# Reading the interface between a minibinder and an archaeal DUF192 protein

The starting design is a 64-residue minibinder that lays a long loop and two helices against a DUF192 domain-containing protein from Archaea.

Target sequence: MLIAALALVGAIPLSERLGGDDGGSGAHEARVTFDLPSGDLRIYCDIADDDFERTKGLMGRSELGDDEGMLFVYGEPRPVTMWMKDTSIPLDIVFISEDMKVIRVYEAPPGTGKPDNELELYPSGQPCLYVVEMNMGLADEHGIGPGTHVEIRT

Starting binder: MKKLKNYTKEEIEKMDQKEINKQIAQYFKDKGLLDEDVDIDPEGYGGNIPPKKLLLVALERVNK

Co-folded model of the target and the binder:
Amino acid sequence: MLIAALALVGAIPLSERLGGDDGGSGAHEARVTFDLPSGDLRIYCDIADDDFERTKGLMGRSELGDDEGMLFVYGEPRPVTMWMKDTSIPLDIVFISEDMKVIRVYEAPPGTGKPDNELELYPSGQPCLYVVEMNMGLADEHGIGPGTHVEIRT
Amino acid sequence: MKKLKNYTKEEIEKMDQKEINKQIAQYFKDKGLLDEDVDIDPEGYGGNIPPKKLLLVALERVNK
Repeated sequence: MLIAALALVGAIPLSERLGGDDGGSGAHEARVTFDLPSGDLRIYCDIADDDFERTKGLMGRSELGDDEGMLFVYGEPRPVTMWMKDTSIPLDIVFISEDMKVIRVYEAPPGTGKPDNELELYPSGQPCLYVVEMNMGLADEHGIGPGTHVEIRT
Repeated sequence: MKKLKNYTKEEIEKMDQKEINKQIAQYFKDKGLLDEDVDIDPEGYGGNIPPKKLLLVALERVNK
């Protein structure tokens, strides 16, 4: 089953212990599994878990594999709003509750070249603990929507 | 609470983080995009948008 294998080694962040990457490997820091009647969908994600990383998100990336994504982590449930500033990849934006269920999904077109006041805002509508960004259309294709169960391995 | 449309940009630039979070939450509640019973604690509103910038965007939209 999905378990982060942890030896308690002091203050080493989980992402670094699981092969978290700062510049060169293809290893991803998290695995997000959507539990679906049609079969599981697994998205291998880099983690954004501080203000700088969350603000950056997928800015500057020109492509994203269909099994790749970004996992935004907030630590405690809170209402969240996302935008597509400087993001050229079309994305599904998936909000996940602390109960590990999808709250809401948006399909978000690219936001590159738009001034801040023209960017669409994508609010969660409820407190959420995680956001997953992945290629646009995957959620519709696989039937991911409100109530879908999610497992996250970091 | 003072309505967002009655602030200037300069007032928002000087606004403390707790008040910024309350104004953001109220903006989304007024638009039906955040449930009315959601409380904002001191850690506030999340996202990939700096909170003050989000509020400045919201200010522009309520004034259109």

All structures and binding outcomes here are computed predictions, and none is measured.

In the binder's loop, Y45 rests on target P79, V80 and T81, G46 pairs its backbone with P79 and T81, and N48 and I49 reach target M82 and W83. From helix 2, binder F28 covers target T81 and P123. Helix 3 forms a salt bridge between binder K53 and target D116, while its V57, E60 and R61 gather around target N117.

## The loop along target E76 to W83

Is predicted binding diminished in the A25->M, E43->Y mutant?

No, it is enhanced, and this mutant becomes the incumbent, the best design so far and the base for further mutations. Binder Y43 keeps the backbone hydrogen bond to target R78 but leans on E76 instead of R78. Removing a negative charge near E76 may help. Position 25 makes no lasting contact before or after, though neither mutation can be credited alone.

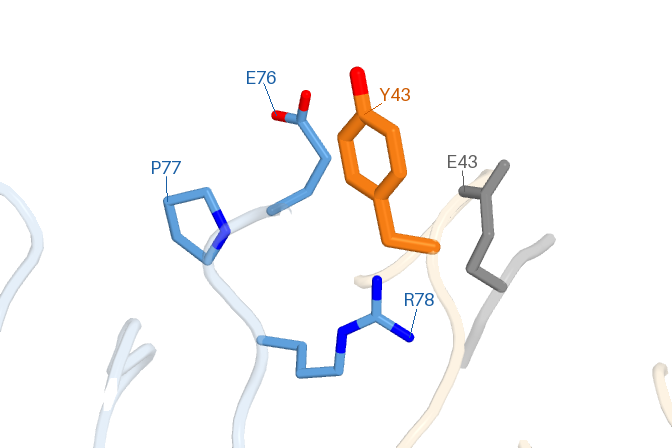
E43->Y near target E76, P77 and R78, with the old side chain gray, the new one orange and target residues blue. The close-ups each come from a single predicted structure, whose polar contacts are dashed; the description keeps to bonds found in a majority of the models.

My budget covers only mutants that improve binding. Does G46->K with I49->F qualify?

It doesn't; predicted binding falls sharply. The binder can no longer be placed reliably, so the new contacts are unknown. G46 had paired with the target backbone and I49 had lain against target T81, M82 and W83, so either larger side chain might crowd that close fit.

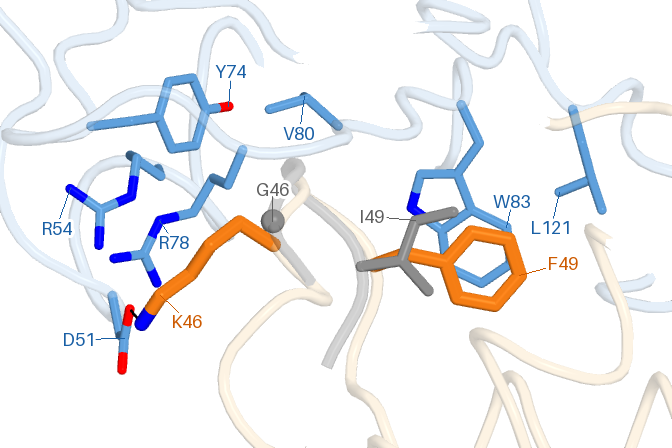
G46->K and I49->F, with target residues including Y74, R78 and W83.

Could you assess whether L34->I with Y45->F makes a better or a worse binder?

A far worse one, by prediction. Binder I34 only grazes target P79 and G125, where leucine sat firmly. F45 stays on P79 but leaves target V80 and T81, and without a hydroxyl it loses the hydrogen bond to T81. A new contact between binder F28 and target L121 apparently cannot compensate.

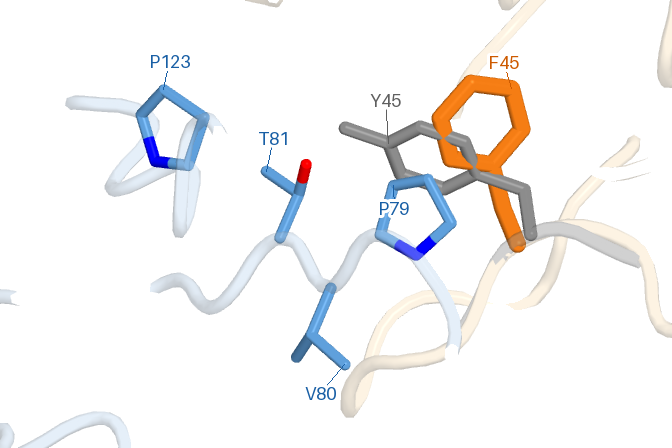
Y45->F beside target P79, V80, T81 and P123.

Is the effect of Y45->F with G46->A on affinity positive, negative or null?

Strongly negative, as modelled. Binder F45 again lacks the hydrogen bond to target T81 and the contact with V80. A46 preserves glycine's backbone pairing and adds contacts with target Y74 and R78. The recurring loss of tyrosine is a plausible cause, although alanine's methyl group could also strain the loop.

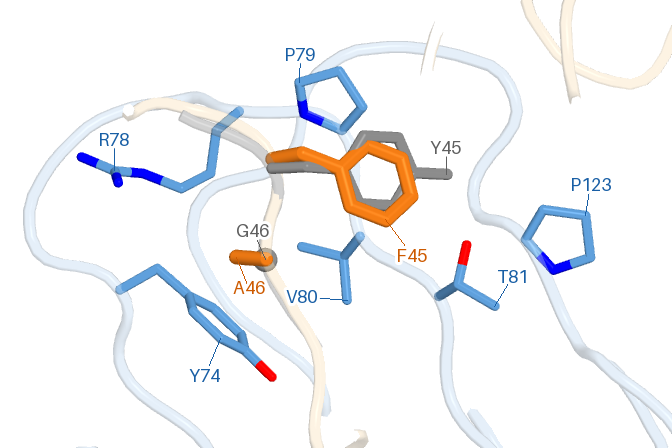
G46->A and Y45->F, with target residues including Y74, R78 and T81.

Does the Y45->L, G47->K mutant show diminished binding?

Yes, predicted binding is greatly diminished, and no dependable bound arrangement emerges. Leucine offers neither the ring nor the hydroxyl of binder Y45. Binder G47 had skimmed target R54, Y74 and V80 to M82, so lysine may bring unwelcome bulk and a positive charge near R54.

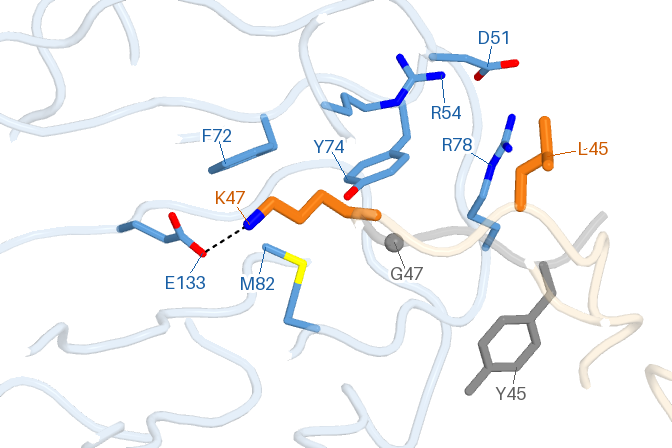
G47->K and Y45->L, with target residues including R54, Y74 and M82.

If I can afford only improvements, does Y43->F with N48->D qualify?

It doesn't; computed binding goes down. Binder F43 retains tyrosine's contacts. D48, like asparagine, bonds to the backbone of target T81 and W83 and touches M82, but it puts a negative charge near target E133. Repulsion is the likeliest explanation, since the contacts otherwise persist.

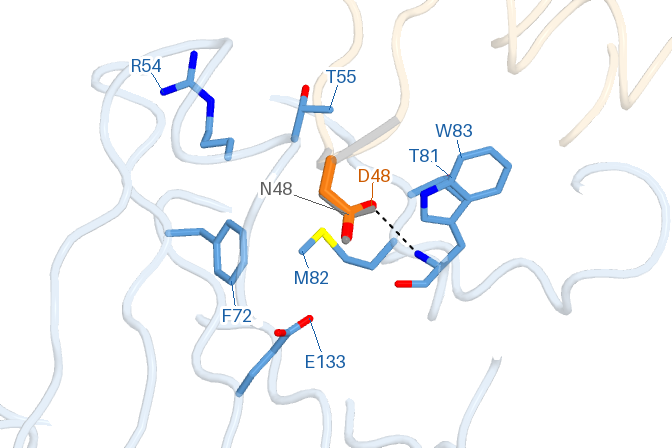
N48->D among target residues including T81, M82, W83 and E133.

## The surface around target T81, P123 and G125

Would you judge the L34->F, I49->N mutant a better or a worse binder?

A much worse binder is predicted. Binder F34 reaches beyond target P79 and G125 to P123 and Q126, but neighboring D35 loses its backbone bond to G125. N49 trades isoleucine's packing against target T81 and M82 for a hydrogen bond to the T81 backbone. Although contacts also appear elsewhere, they seem a poor exchange for the original fit.

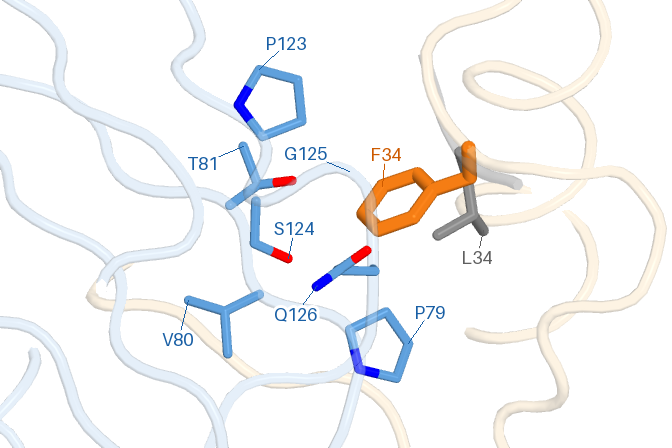
L34->F, with target residues including P79, P123, G125 and Q126.

Do F28->H and Y43->E together have a positive, negative or null effect on affinity?

The expected effect is very negative. Binder H28 hydrogen-bonds to target T81 but gives up phenylalanine's packing on T81 and P123. Back as glutamate, position 43 merely brushes target R78, and binder V38 leaves P79. The loss of nonpolar contact probably outweighs the new bond.

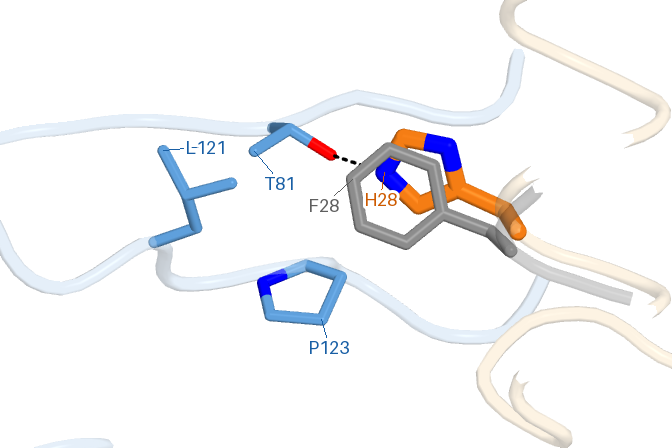
F28->H beside target T81, L121 and P123.

Is binding diminished by I49->L with E60->D?

No, it is predicted to stay about the same, and the incumbent remains. Binder L49 holds target W83 but releases T81 and M82, while the shorter D60 touches target N117 without hydrogen-bonding. Other contacts come and go, including a new one from binder F28 to target L121. These conservative mutations may be tolerated, or their effects may cancel.

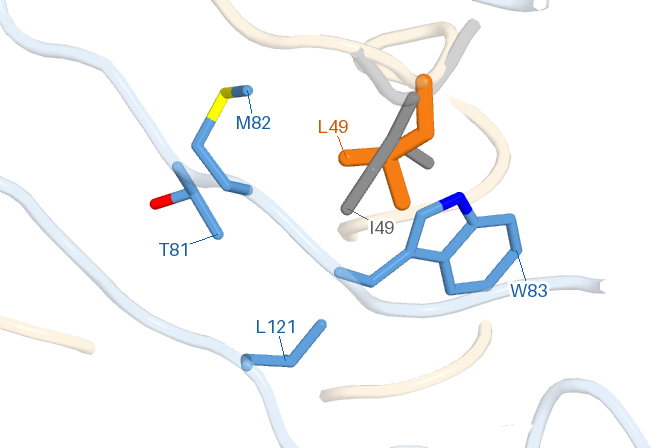
I49->L beside target T81, M82, W83 and L121.

With funds only for stronger binders, should I accept N21->D with D35->A?

Yes; predicted binding goes up, and both mutations join the incumbent. Binder A35 keeps the backbone bond to target G125, which needs no aspartate side chain. Position 21 has no persistent target contact in either form. The contacts do not explain this gain.

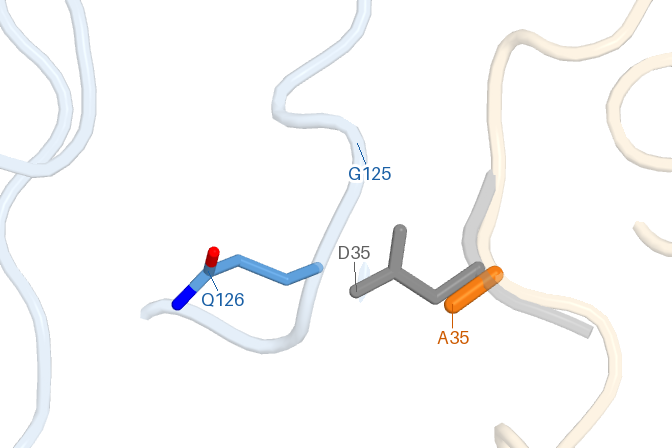
D35->A beside target G125 and Q126.

## The central loop and its flanking helices

Could I ask whether Y45->W with E60->R gives a better or a worse binder?

A far worse binder, as computed. Binder W45 keeps a hydrogen bond to target T81 but packs only against P79, so that bond alone seems insufficient. R60 touches target N117 without glutamate's hydrogen bond. Backbone bonds from binder A35 to target G125 and binder G47 to target Y74 also vanish, perhaps because the larger ring displaces the loop.

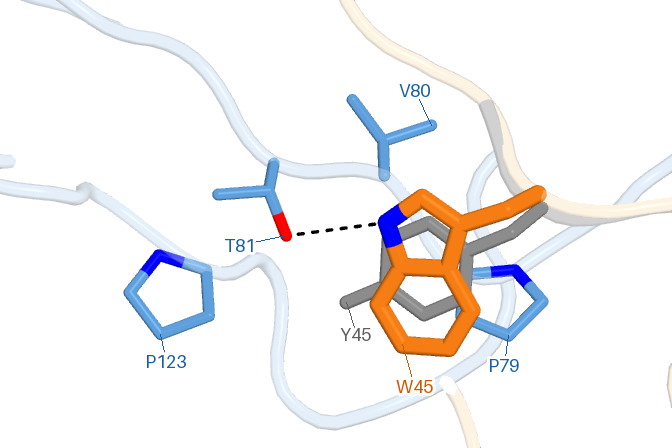
Y45->W beside target P79, V80, T81 and P123.

For Y45->V with N48->Y, is the change in affinity positive, negative or null?

Heavily negative in the prediction, with no trustworthy placement to inspect. Valine is probably too short to span target P79 to T81 as binder Y45 does. Tyrosine at 48 may not fit where asparagine bonds to the backbone of target W83.

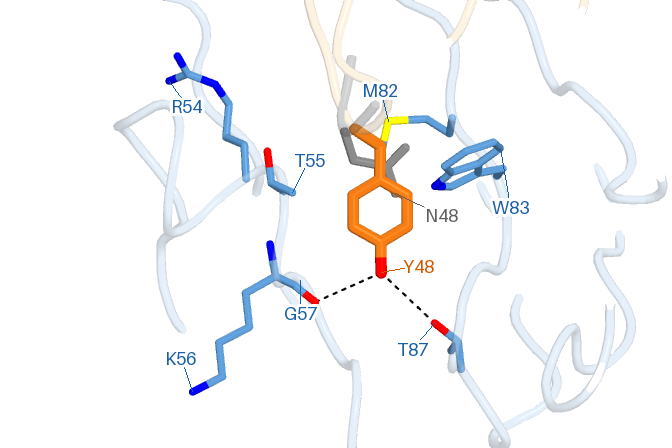
N48->Y, with target residues including R54, T55, M82 and W83.

Do V57->S and R61->Y diminish binding?

Yes, modelled binding drops steeply and the binder shifts. Its S57 scarcely reaches target N117, whereas valine rested on D116 and N117. Y61 lies against N117 but loses arginine's bonds to the backbone of target N117 and L119, along with its L121 contact. Binder F28 moves from target T81 and P123 to N117, suggesting that the original helix 3 contacts help position the whole binder.

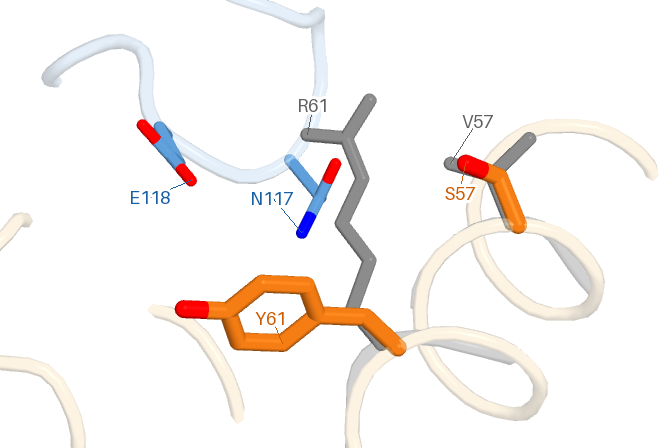
R61->Y and V57->S near target N117 and E118, with the old binder laid onto the new pose.

I can pay only for gains in binding. Does F28->W with N48->G make the cut?

It doesn't; expected binding is far lower. Binder W28 keeps phenylalanine's contacts, adds target L121 and hydrogen-bonds to T81. G48 retains backbone pairing with T81 but loses asparagine's hold on target M82 and W83, while binder L34 and A35 detach from target G125. Either the missing amide or the bulkier ring could be responsible.

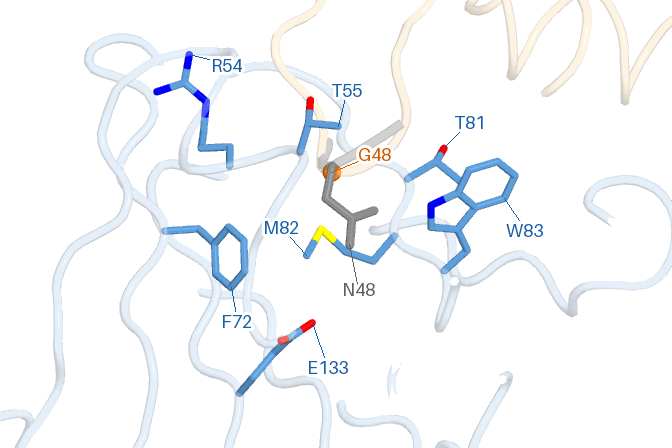
N48->G among target residues including T81, M82 and W83.

## The loop near target P79, and the binder's outer surface

Do Y43->Q and G46->Y turn this into a better or a worse binder?

A much worse one, according to the prediction. Binder Q43 loses tyrosine's contacts with target E76 and R78. Y46 pairs with target T81 but no longer P79, and binder Y45 moves from P79 and V80 to target D51 and R78. A large ring in place of glycine plausibly forces the loop out of register.

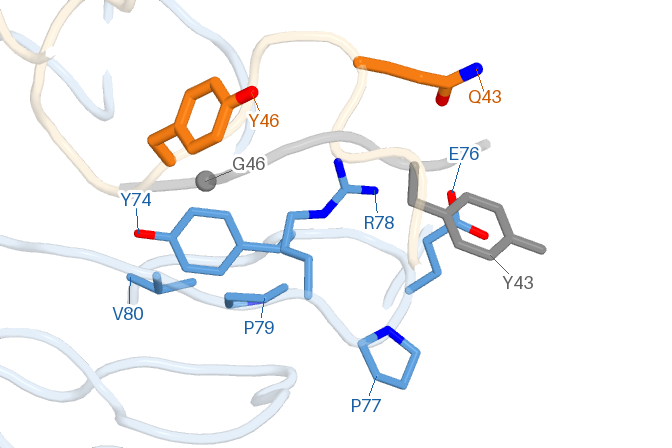
G46->Y and Y43->Q beside target Y74 and E76 to V80.

Is the effect of Q17->S with P42->E on affinity positive, negative or null?

Positive, as predicted, and this mutant becomes the incumbent. Neither position contacts the target consistently, before or after. However, binder Y43 moves from target E76 onto P77, P79 and P127, while binder V38 and I40 leave P79. Replacing the rigid P42 may let its neighbor settle against these prolines, which suit an aromatic ring, though a contribution from S17 cannot be excluded.

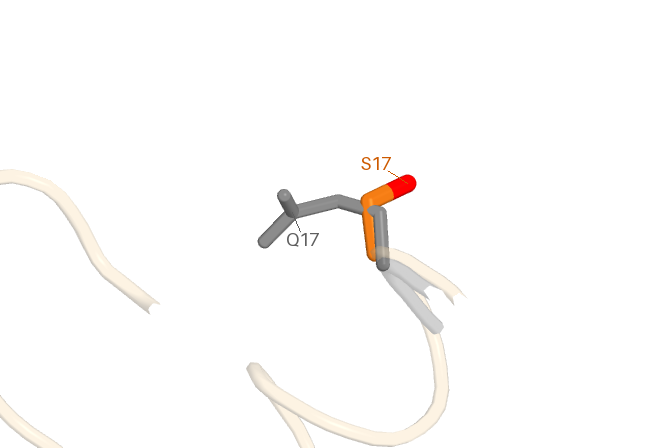
Q17->S, with no target residue close enough to be drawn.

## The whole interface

The best design carries Q17->S, N21->D, A25->M, D35->A, P42->E and E43->Y. It is predicted to bind far better than the start, with a confidently modelled interface.

Final binder: MKKLKNYTKEEIEKMDSKEIDKQIMQYFKDKGLLAEDVDIDEYGYGGNIPPKKLLLVALERVNK

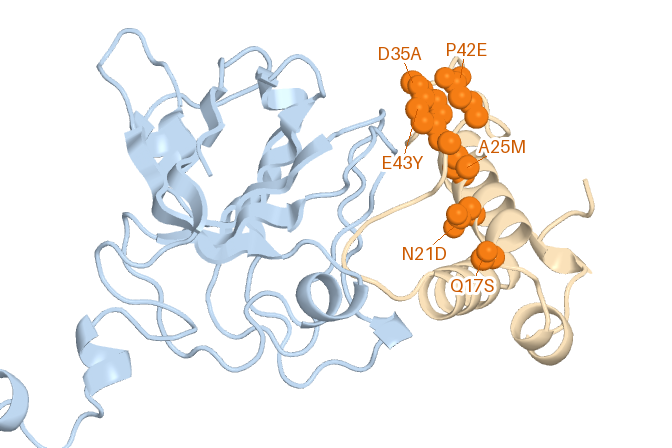
The final complex, with the target pale blue, the binder pale orange and side chains that differ from the start as orange spheres.

The predictions favor an intact binder loop from Y45 to I49 along target P79 to W83. Because mutations come in pairs, each position's preference is an inference. Tyrosine at 45 combines packing with hydrogen bonding, and every mutant replacing it fares far worse. Glycines at 46 and 47 appear to allow close backbone approach. Position 48 suits a neutral amide near target E133, and 49 an aliphatic side chain, with leucine apparently tolerated.

Around this core, the predictions favor binder F28 on target T81 and P123, L34 on P79 and G125, and Y43 against the target's prolines. On helix 3, they favor a nonpolar V57 against target D116 and N117, and an arginine at 61 that reaches the target backbone. They argue against enlarging the loop glycines, placing an acid at 48, or trading nonpolar packing for an isolated hydrogen bond. The predicted gains come from changes at or beyond the rim of the interface that leave its center intact.